Engineer: The target is an AraC family transcriptional regulator from Pasteurellaceae, possibly a single domain of it.

Target sequence: MARFFVTSPHREGGQAQFIEQPLPRKTSNENINQLLDYLRENLQSPHSVNELATRLAMSRSTFTRHFRKATGMSVAQWLIETRLQKGRDLLESSQLTIENIAEQIGFKSAVGFRQHFLKKHQISPKAWRKQFSIRSS

Starting binder sequence: SDDADDTEGLSDSEQLSRAFAGYVAAALDTAPIEEPDGPDSDRLVARYLREGLREFLEYRRRFLRARRAQ

Co-folded model of the target and the binder:
């Protein structure tokens, strides 16, 4: 009766017949919130949509839909924004070089970090530090 | 170091080349997150590079306009 479900586990494995829906996964909000906490604590590590979807036992399409519903943005947007926030905090609170900050927050290079920062804030990380650090020089 | 007076003393060509590298690097940060390896990987990389190129060309236009304004 309920075999024509909007849920699509049948897409996997080429099911010729429908059986009862598999047991529900954990609620999508609880899974995504736990993932966000994990990401915040592991920003330095490389991440990908496929890795994260696999971690939650979801297809890529299901995962990206749930992630966007929960956060309002793509995984890439969210990671970049979150890394920039931590980078901004480090610019204000430390004397770490721009290169060291980029590495600590998970950018592949200072070049990429500077460009993302400039796009977001309209000024360079160096200019930001000069303007908003509690110590100037 | 990475803060070696980023644009100080650079010619226009050197500043534009450095900016271009920045737009490319930023575009390439996104692609491995979205599609690290797969049949559409090159197409996704190309898409992000085209976006980065468009942004760079807008920057270049503003850069050249500012130089002419004296």

Analyst: All structures and binding effects here are computed by a prediction model, not measured in a laboratory.

Engineer: The first candidate makes A25Y and D29W in the binder. What happens?

Analyst: Predicted affinity is far lower, with no reliable pose. In the binder's first helix, A25 lies against target V111 and D29 hydrogen bonds to target H116. Two large rings may not fit there, so the start remains the running best.

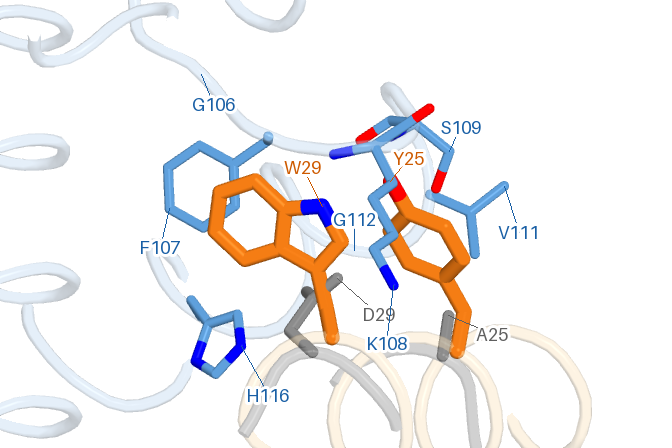
A25Y and D29W on the earlier pose near target V111 and H116, with old side chains gray, new ones orange and target residues blue. In every panel, a dashed line is a polar contact in that particular model; the text counts only contacts that most of the models share.

Engineer: What about E35Q with E55A?

Analyst: Predicted affinity is essentially unchanged, and neither is kept. Loop residue E35 loses its salt bridge to target R60, and E55, in the second helix, loses its bridge to target K119. Both seem dispensable, though a new hydrogen bond from binder E34 to target S74 may compensate.

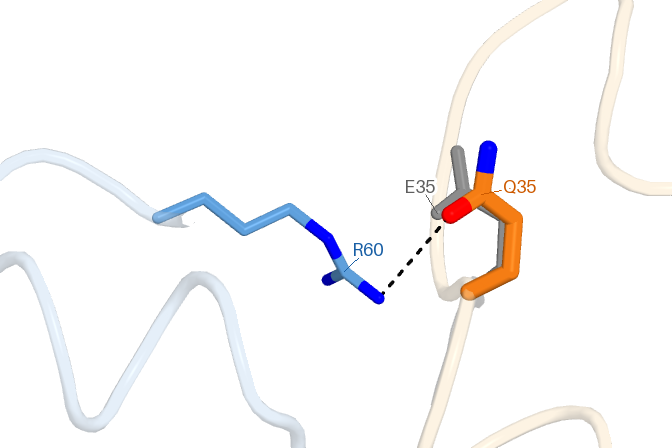
E35Q beside target R60.

Engineer: And D5S with E55P?

Analyst: The predicted effect is strongly negative, and the binder cannot be placed confidently. Loop residue D5 gives up the charge that paired with target K126. Since alanine was tolerated at binder position 55, proline may be disrupting the helix, though either substitution could be responsible.

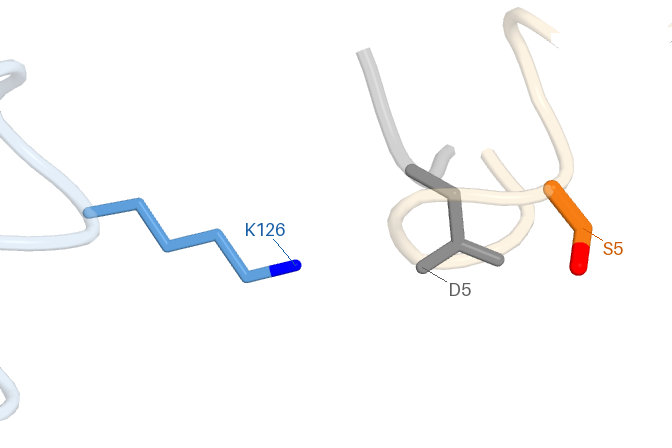
D5S on the earlier pose, beside target K126.

Engineer: How do A26R and D29F fare?

Analyst: Predicted affinity is much lower, without a trustworthy pose. Binder A26 nestles against target Q115 and H116, its backbone hydrogen bonding to the histidine. Arginine there and phenylalanine a turn away probably crowd this close approach.

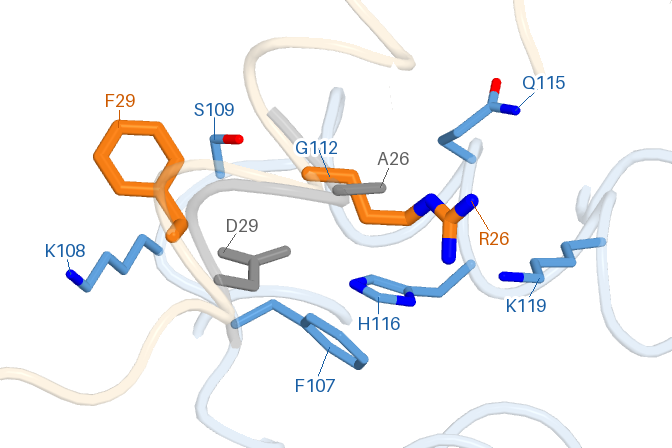
A26R and D29F on the earlier pose, near target Q115 and H116.

Engineer: What do D6N and A21I do?

Analyst: The predicted effect is about neutral, so they are dropped. Binder position 6, in a loop, has no lasting contact either way, and position 21 only grazes target V111 with either side chain. Binder A4 gains contact with target R114, to no evident benefit.

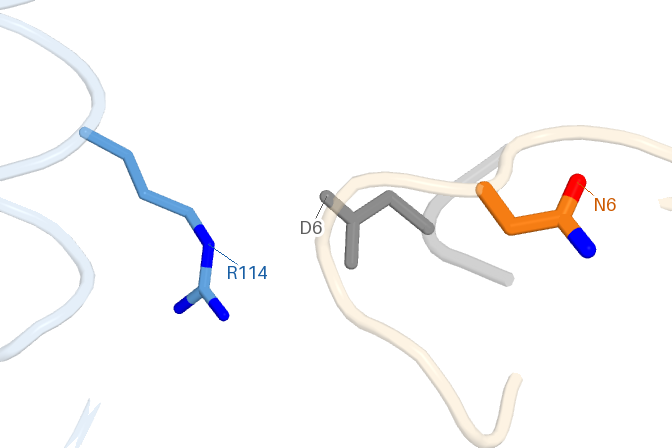
D6N near target R114.

Engineer: Next come A4E and D29E.

Analyst: Predicted affinity is higher, making this the running best. Binder E4 rests against target R114, a suitable neighbour for an acid. E29, one carbon longer than aspartate, lies against target F107, K108, G112 and H116 and hydrogen bonds to the backbone of K108 and S109. Binder T30 takes over hydrogen bonding to target H116. Extra reach plausibly helps, but the two substitutions cannot be separated.

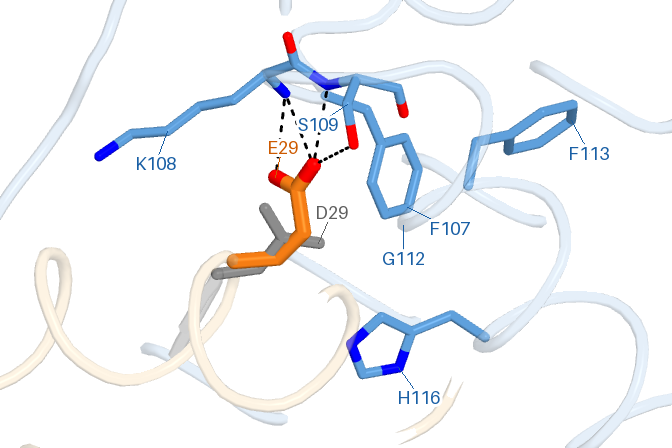
D29E among target F107, K108, S109, G112 and H116.

Engineer: From there, what about E4W and Y23H?

Analyst: The predicted effect is heavily negative, with no dependable pose. Tryptophan removes the acid beside target R114, while histidine shrinks the ring that lay against target Q115. Either could matter.

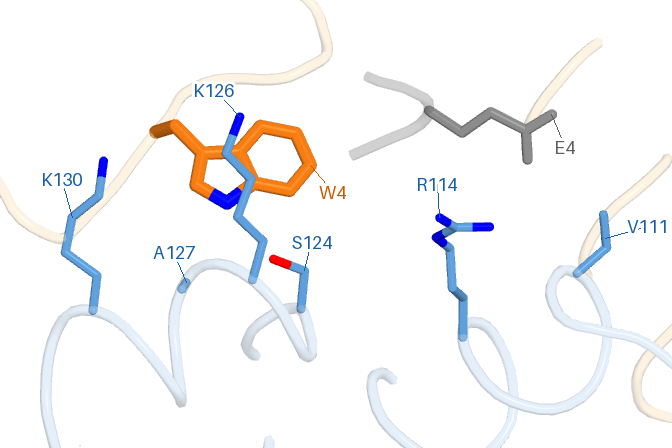
E4W on the earlier pose, near target R114 and K126.

Engineer: And E4D with G22S?

Analyst: Predicted affinity is far lower, and the binder sits differently. The shorter D4 has no lasting contact. Binder G22 brushed target V111 and Q115, whereas S22 meets target W128 and F132. The original arrangement may leave little room for a side chain there.

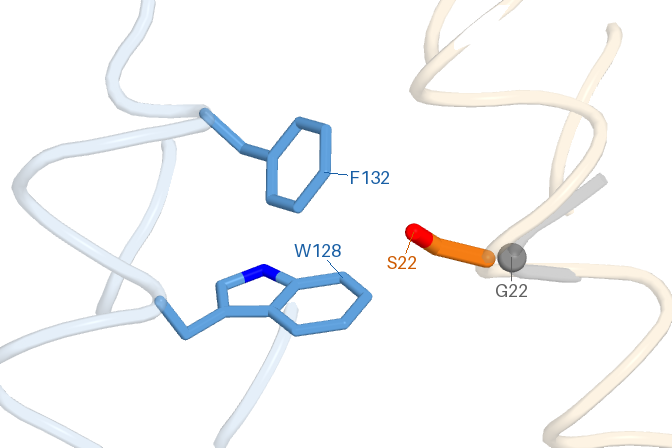
G22S by target W128 and F132, with the old binder laid onto the new pose.

Engineer: What follows from E34M and E55R?

Analyst: A large negative effect is predicted, and no pose is convincing. Binder E34 lay against target A76 and hydrogen bonded to its backbone, which methionine's side chain is poorly suited to do. R55 also puts a positive charge where it could repel target K119.

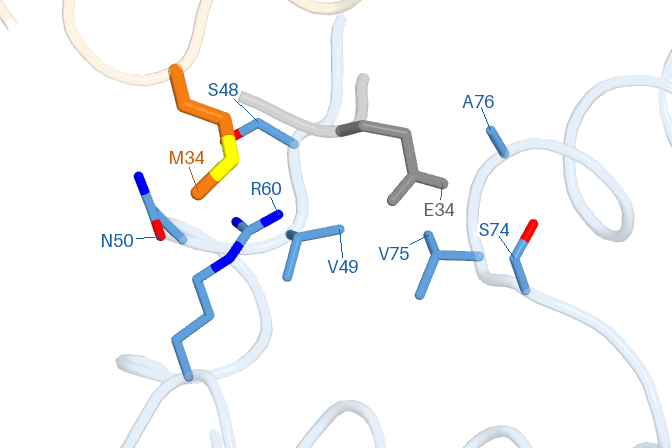
E34M on the earlier pose, near target R60 and A76.

Engineer: How about E29R with I33L?

Analyst: Predicted affinity is much lower, with the placement unresolved. Arginine cannot accept hydrogen bonds from the target backbone as glutamate can. Leucine reshapes binder position 33, where isoleucine fits against target V75, A76 and L79 and makes a backbone hydrogen bond with V49.

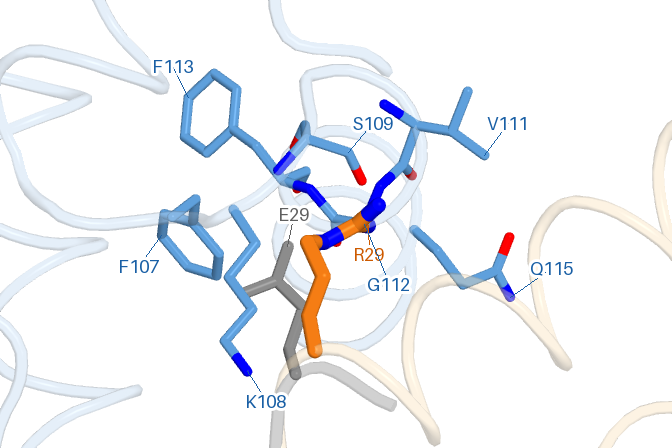
E29R on the earlier pose, near target K108 and S109.

Engineer: And Y23R with E35N?

Analyst: The predicted effect is sharply negative, leaving no credible pose. The binder loses its ring against target Q115 and the acid that engaged target N50 and R60. Glutamine was tolerated at binder position 35 earlier, so suspicion leans toward Y23R.

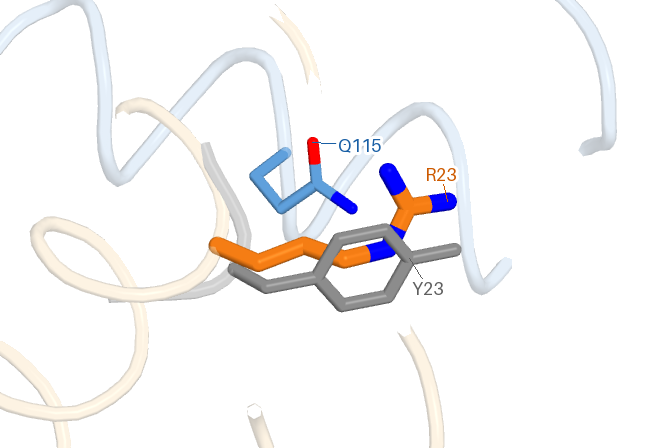
Y23R on the earlier pose, beside target Q115.

Engineer: What do S1D and I33H give?

Analyst: They give far lower predicted affinity and no secure placement. Binder S1 reached target R114 through its backbone, which aspartate could in principle preserve. A polar histidine on the target's hydrophobic patch around L79 seems the likelier problem.

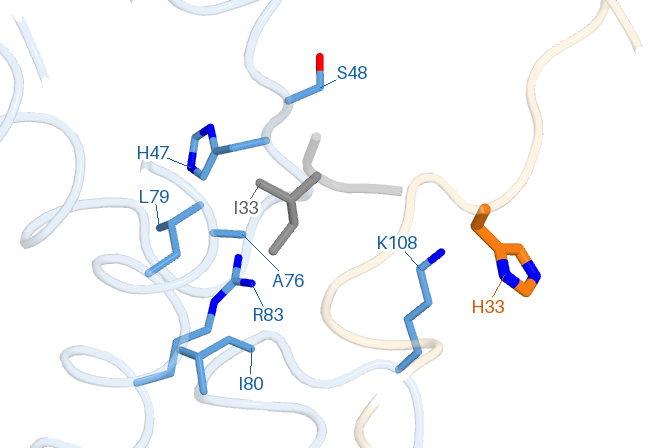
I33H on the earlier pose, near target A76, L79 and I80.

Engineer: What about S1Y and L28W?

Analyst: Predicted affinity is lower. W28 makes fuller contact with target K108 than leucine did, but Y1 loses the hydrogen bond to target R114 and only skims E99. Binder D5 loses bonds to target R114 and K126, and binder T30 its bond to target H116, which may outweigh the added packing.

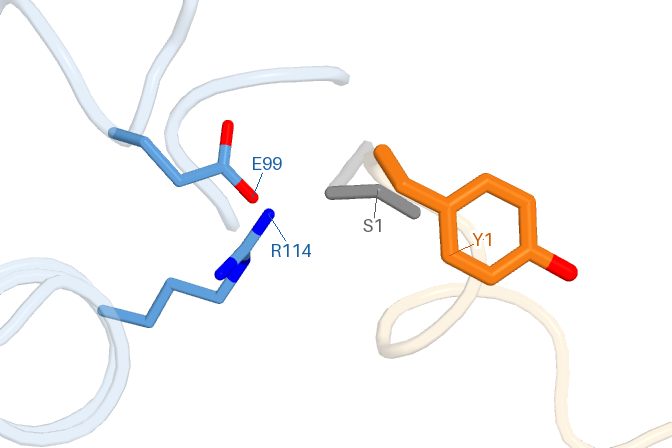
S1Y near target E99 and R114.

Engineer: And E29W with I33S?

Analyst: The predicted effect is strongly negative, and the pose is uncertain. Tryptophan removes the acid that bonded to the backbone of target K108 and S109, while serine offers little to cover target V75 and L79.

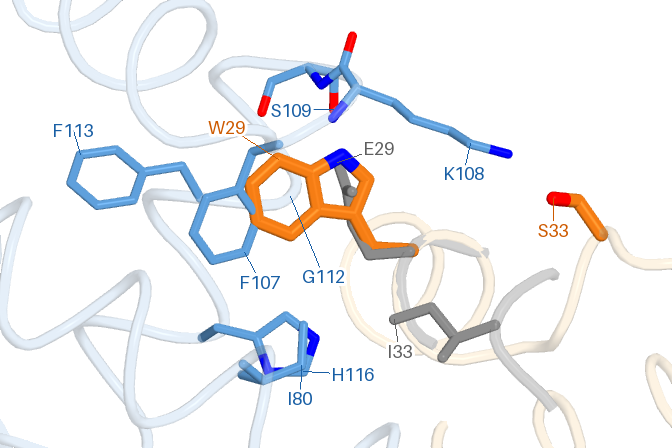
E29W and I33S on the earlier pose, near target I80, K108 and H116.

Engineer: How do E34D and P36V do?

Analyst: Predicted affinity is far lower. Binder position 34 leaves target R60 and A76, and loop position 36 leaves target S48. Binder D5 and Y23 lose contacts too, despite new backbone bonds from the binder to target K108. Aspartate may be too short, or proline may have held the loop in shape.

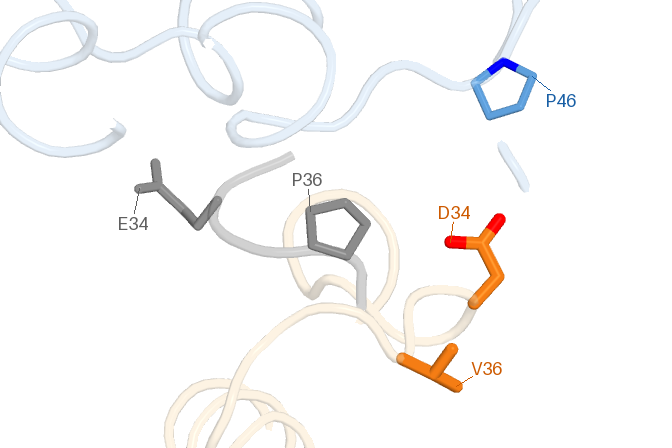
E34D and P36V near target P46, with the old binder laid onto the new pose.

Engineer: What about P32A with E35I?

Analyst: The predicted effect is positive, and this becomes the running best. A32 touches target K108 as proline did. I35 gives up the bonds to target N50 and R60, and binder T30 its bond to target H116, but binder I33 now also reaches target I80. Removing a helical proline may let I33 settle deeper, though neither substitution is tested alone.

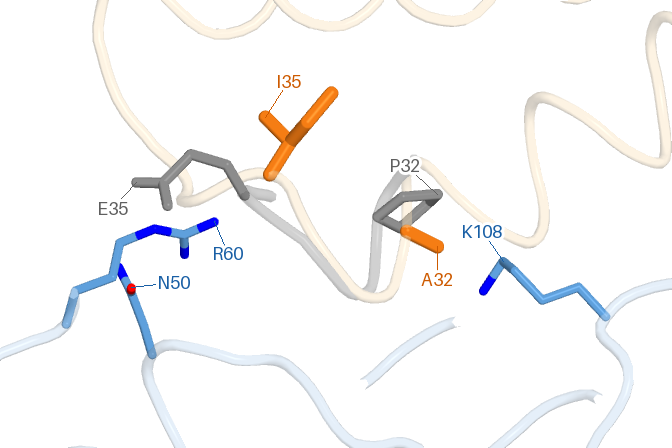
P32A and E35I with target N50, R60 and K108.

Engineer: On that design, what do D5A and I33T do?

Analyst: Predicted affinity is much lower. A5 loses the salt bridge to target R114 and contact with S124 and K126. The smaller, more polar T33 keeps its backbone bond to target V49 but no longer reaches L79 or I80. Binder A26 and E29 each lose a hydrogen bond too.

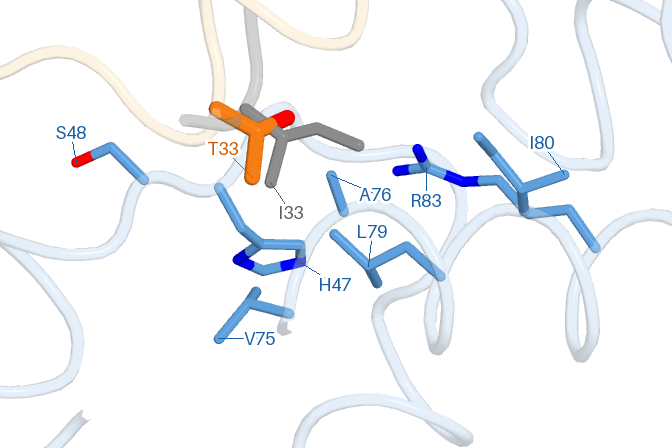
I33T among target V75, A76, L79 and I80.

Engineer: And A26G with I33L?

Analyst: A large negative effect is predicted. G26 hardly meets target H116, and L33 trades target V75 and I80 for H47. Binder E29 also loses part of its hold. Leucine's different branching may fit less well, while glycine removes packing and may loosen the helix.

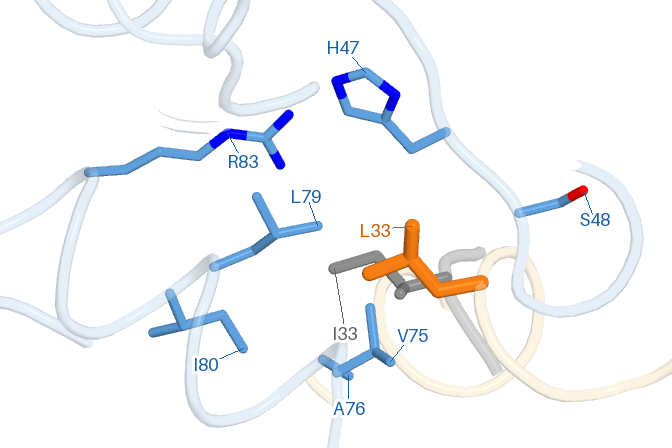
I33L among target H47, V75, L79 and I80.

Engineer: What about E29D and G52A?

Analyst: Predicted affinity is about the same, so neither is kept. D29 returns to hydrogen bonding with target H116 and gives up the backbone bonds to K108 and S109. Binder position 52 has no stable contact either way. Either acid apparently serves at binder position 29, which cautions against crediting D29E alone for the earlier gain.

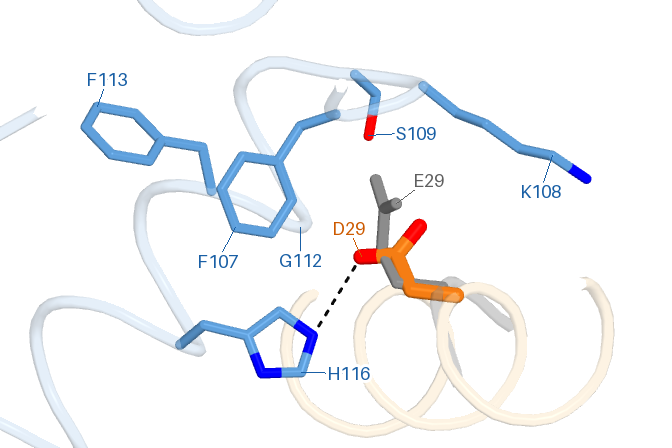
E29D near target K108, S109 and H116.

Engineer: Which design is best overall?

Analyst: The one carrying A4E, D29E, P32A and E35I. Its predicted affinity is far higher than the start's, and its interface is confidently modelled.

Final sequence: SDDEDDTEGLSDSEQLSRAFAGYVAAALETAAIEIPDGPDSDRLVARYLREGLREFLEYRRRFLRARRAQ

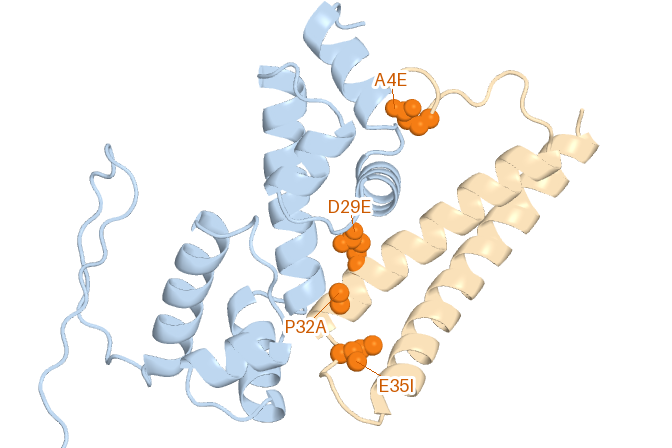
The final complex, with the target pale blue, the binder pale orange and side chains that differ from the start as orange spheres.

Engineer: So what does this target want from a binder?

Analyst: The predictions favor isoleucine at binder position 33, covering target V75, A76, L79 and I80, next to a glutamate at 34 that engages target R60 and A76. They favor an acid at binder position 29 near target K108 and H116, small residues at 22, 25 and 26, and tyrosine at 23 against target Q115. Acids at binder positions 4 and 5 suit target R114. Alanine at binder position 32 with isoleucine at 35 is favored as a pair, and the salt bridges from 35 and 55 appear optional.

The things to avoid are bulky or positive residues at binder positions 25, 26 and 29, glycine at 26, proline in the second helix, and polar or differently branched replacements for I33. Because every candidate pairs two substitutions, each of these preferences remains an inference.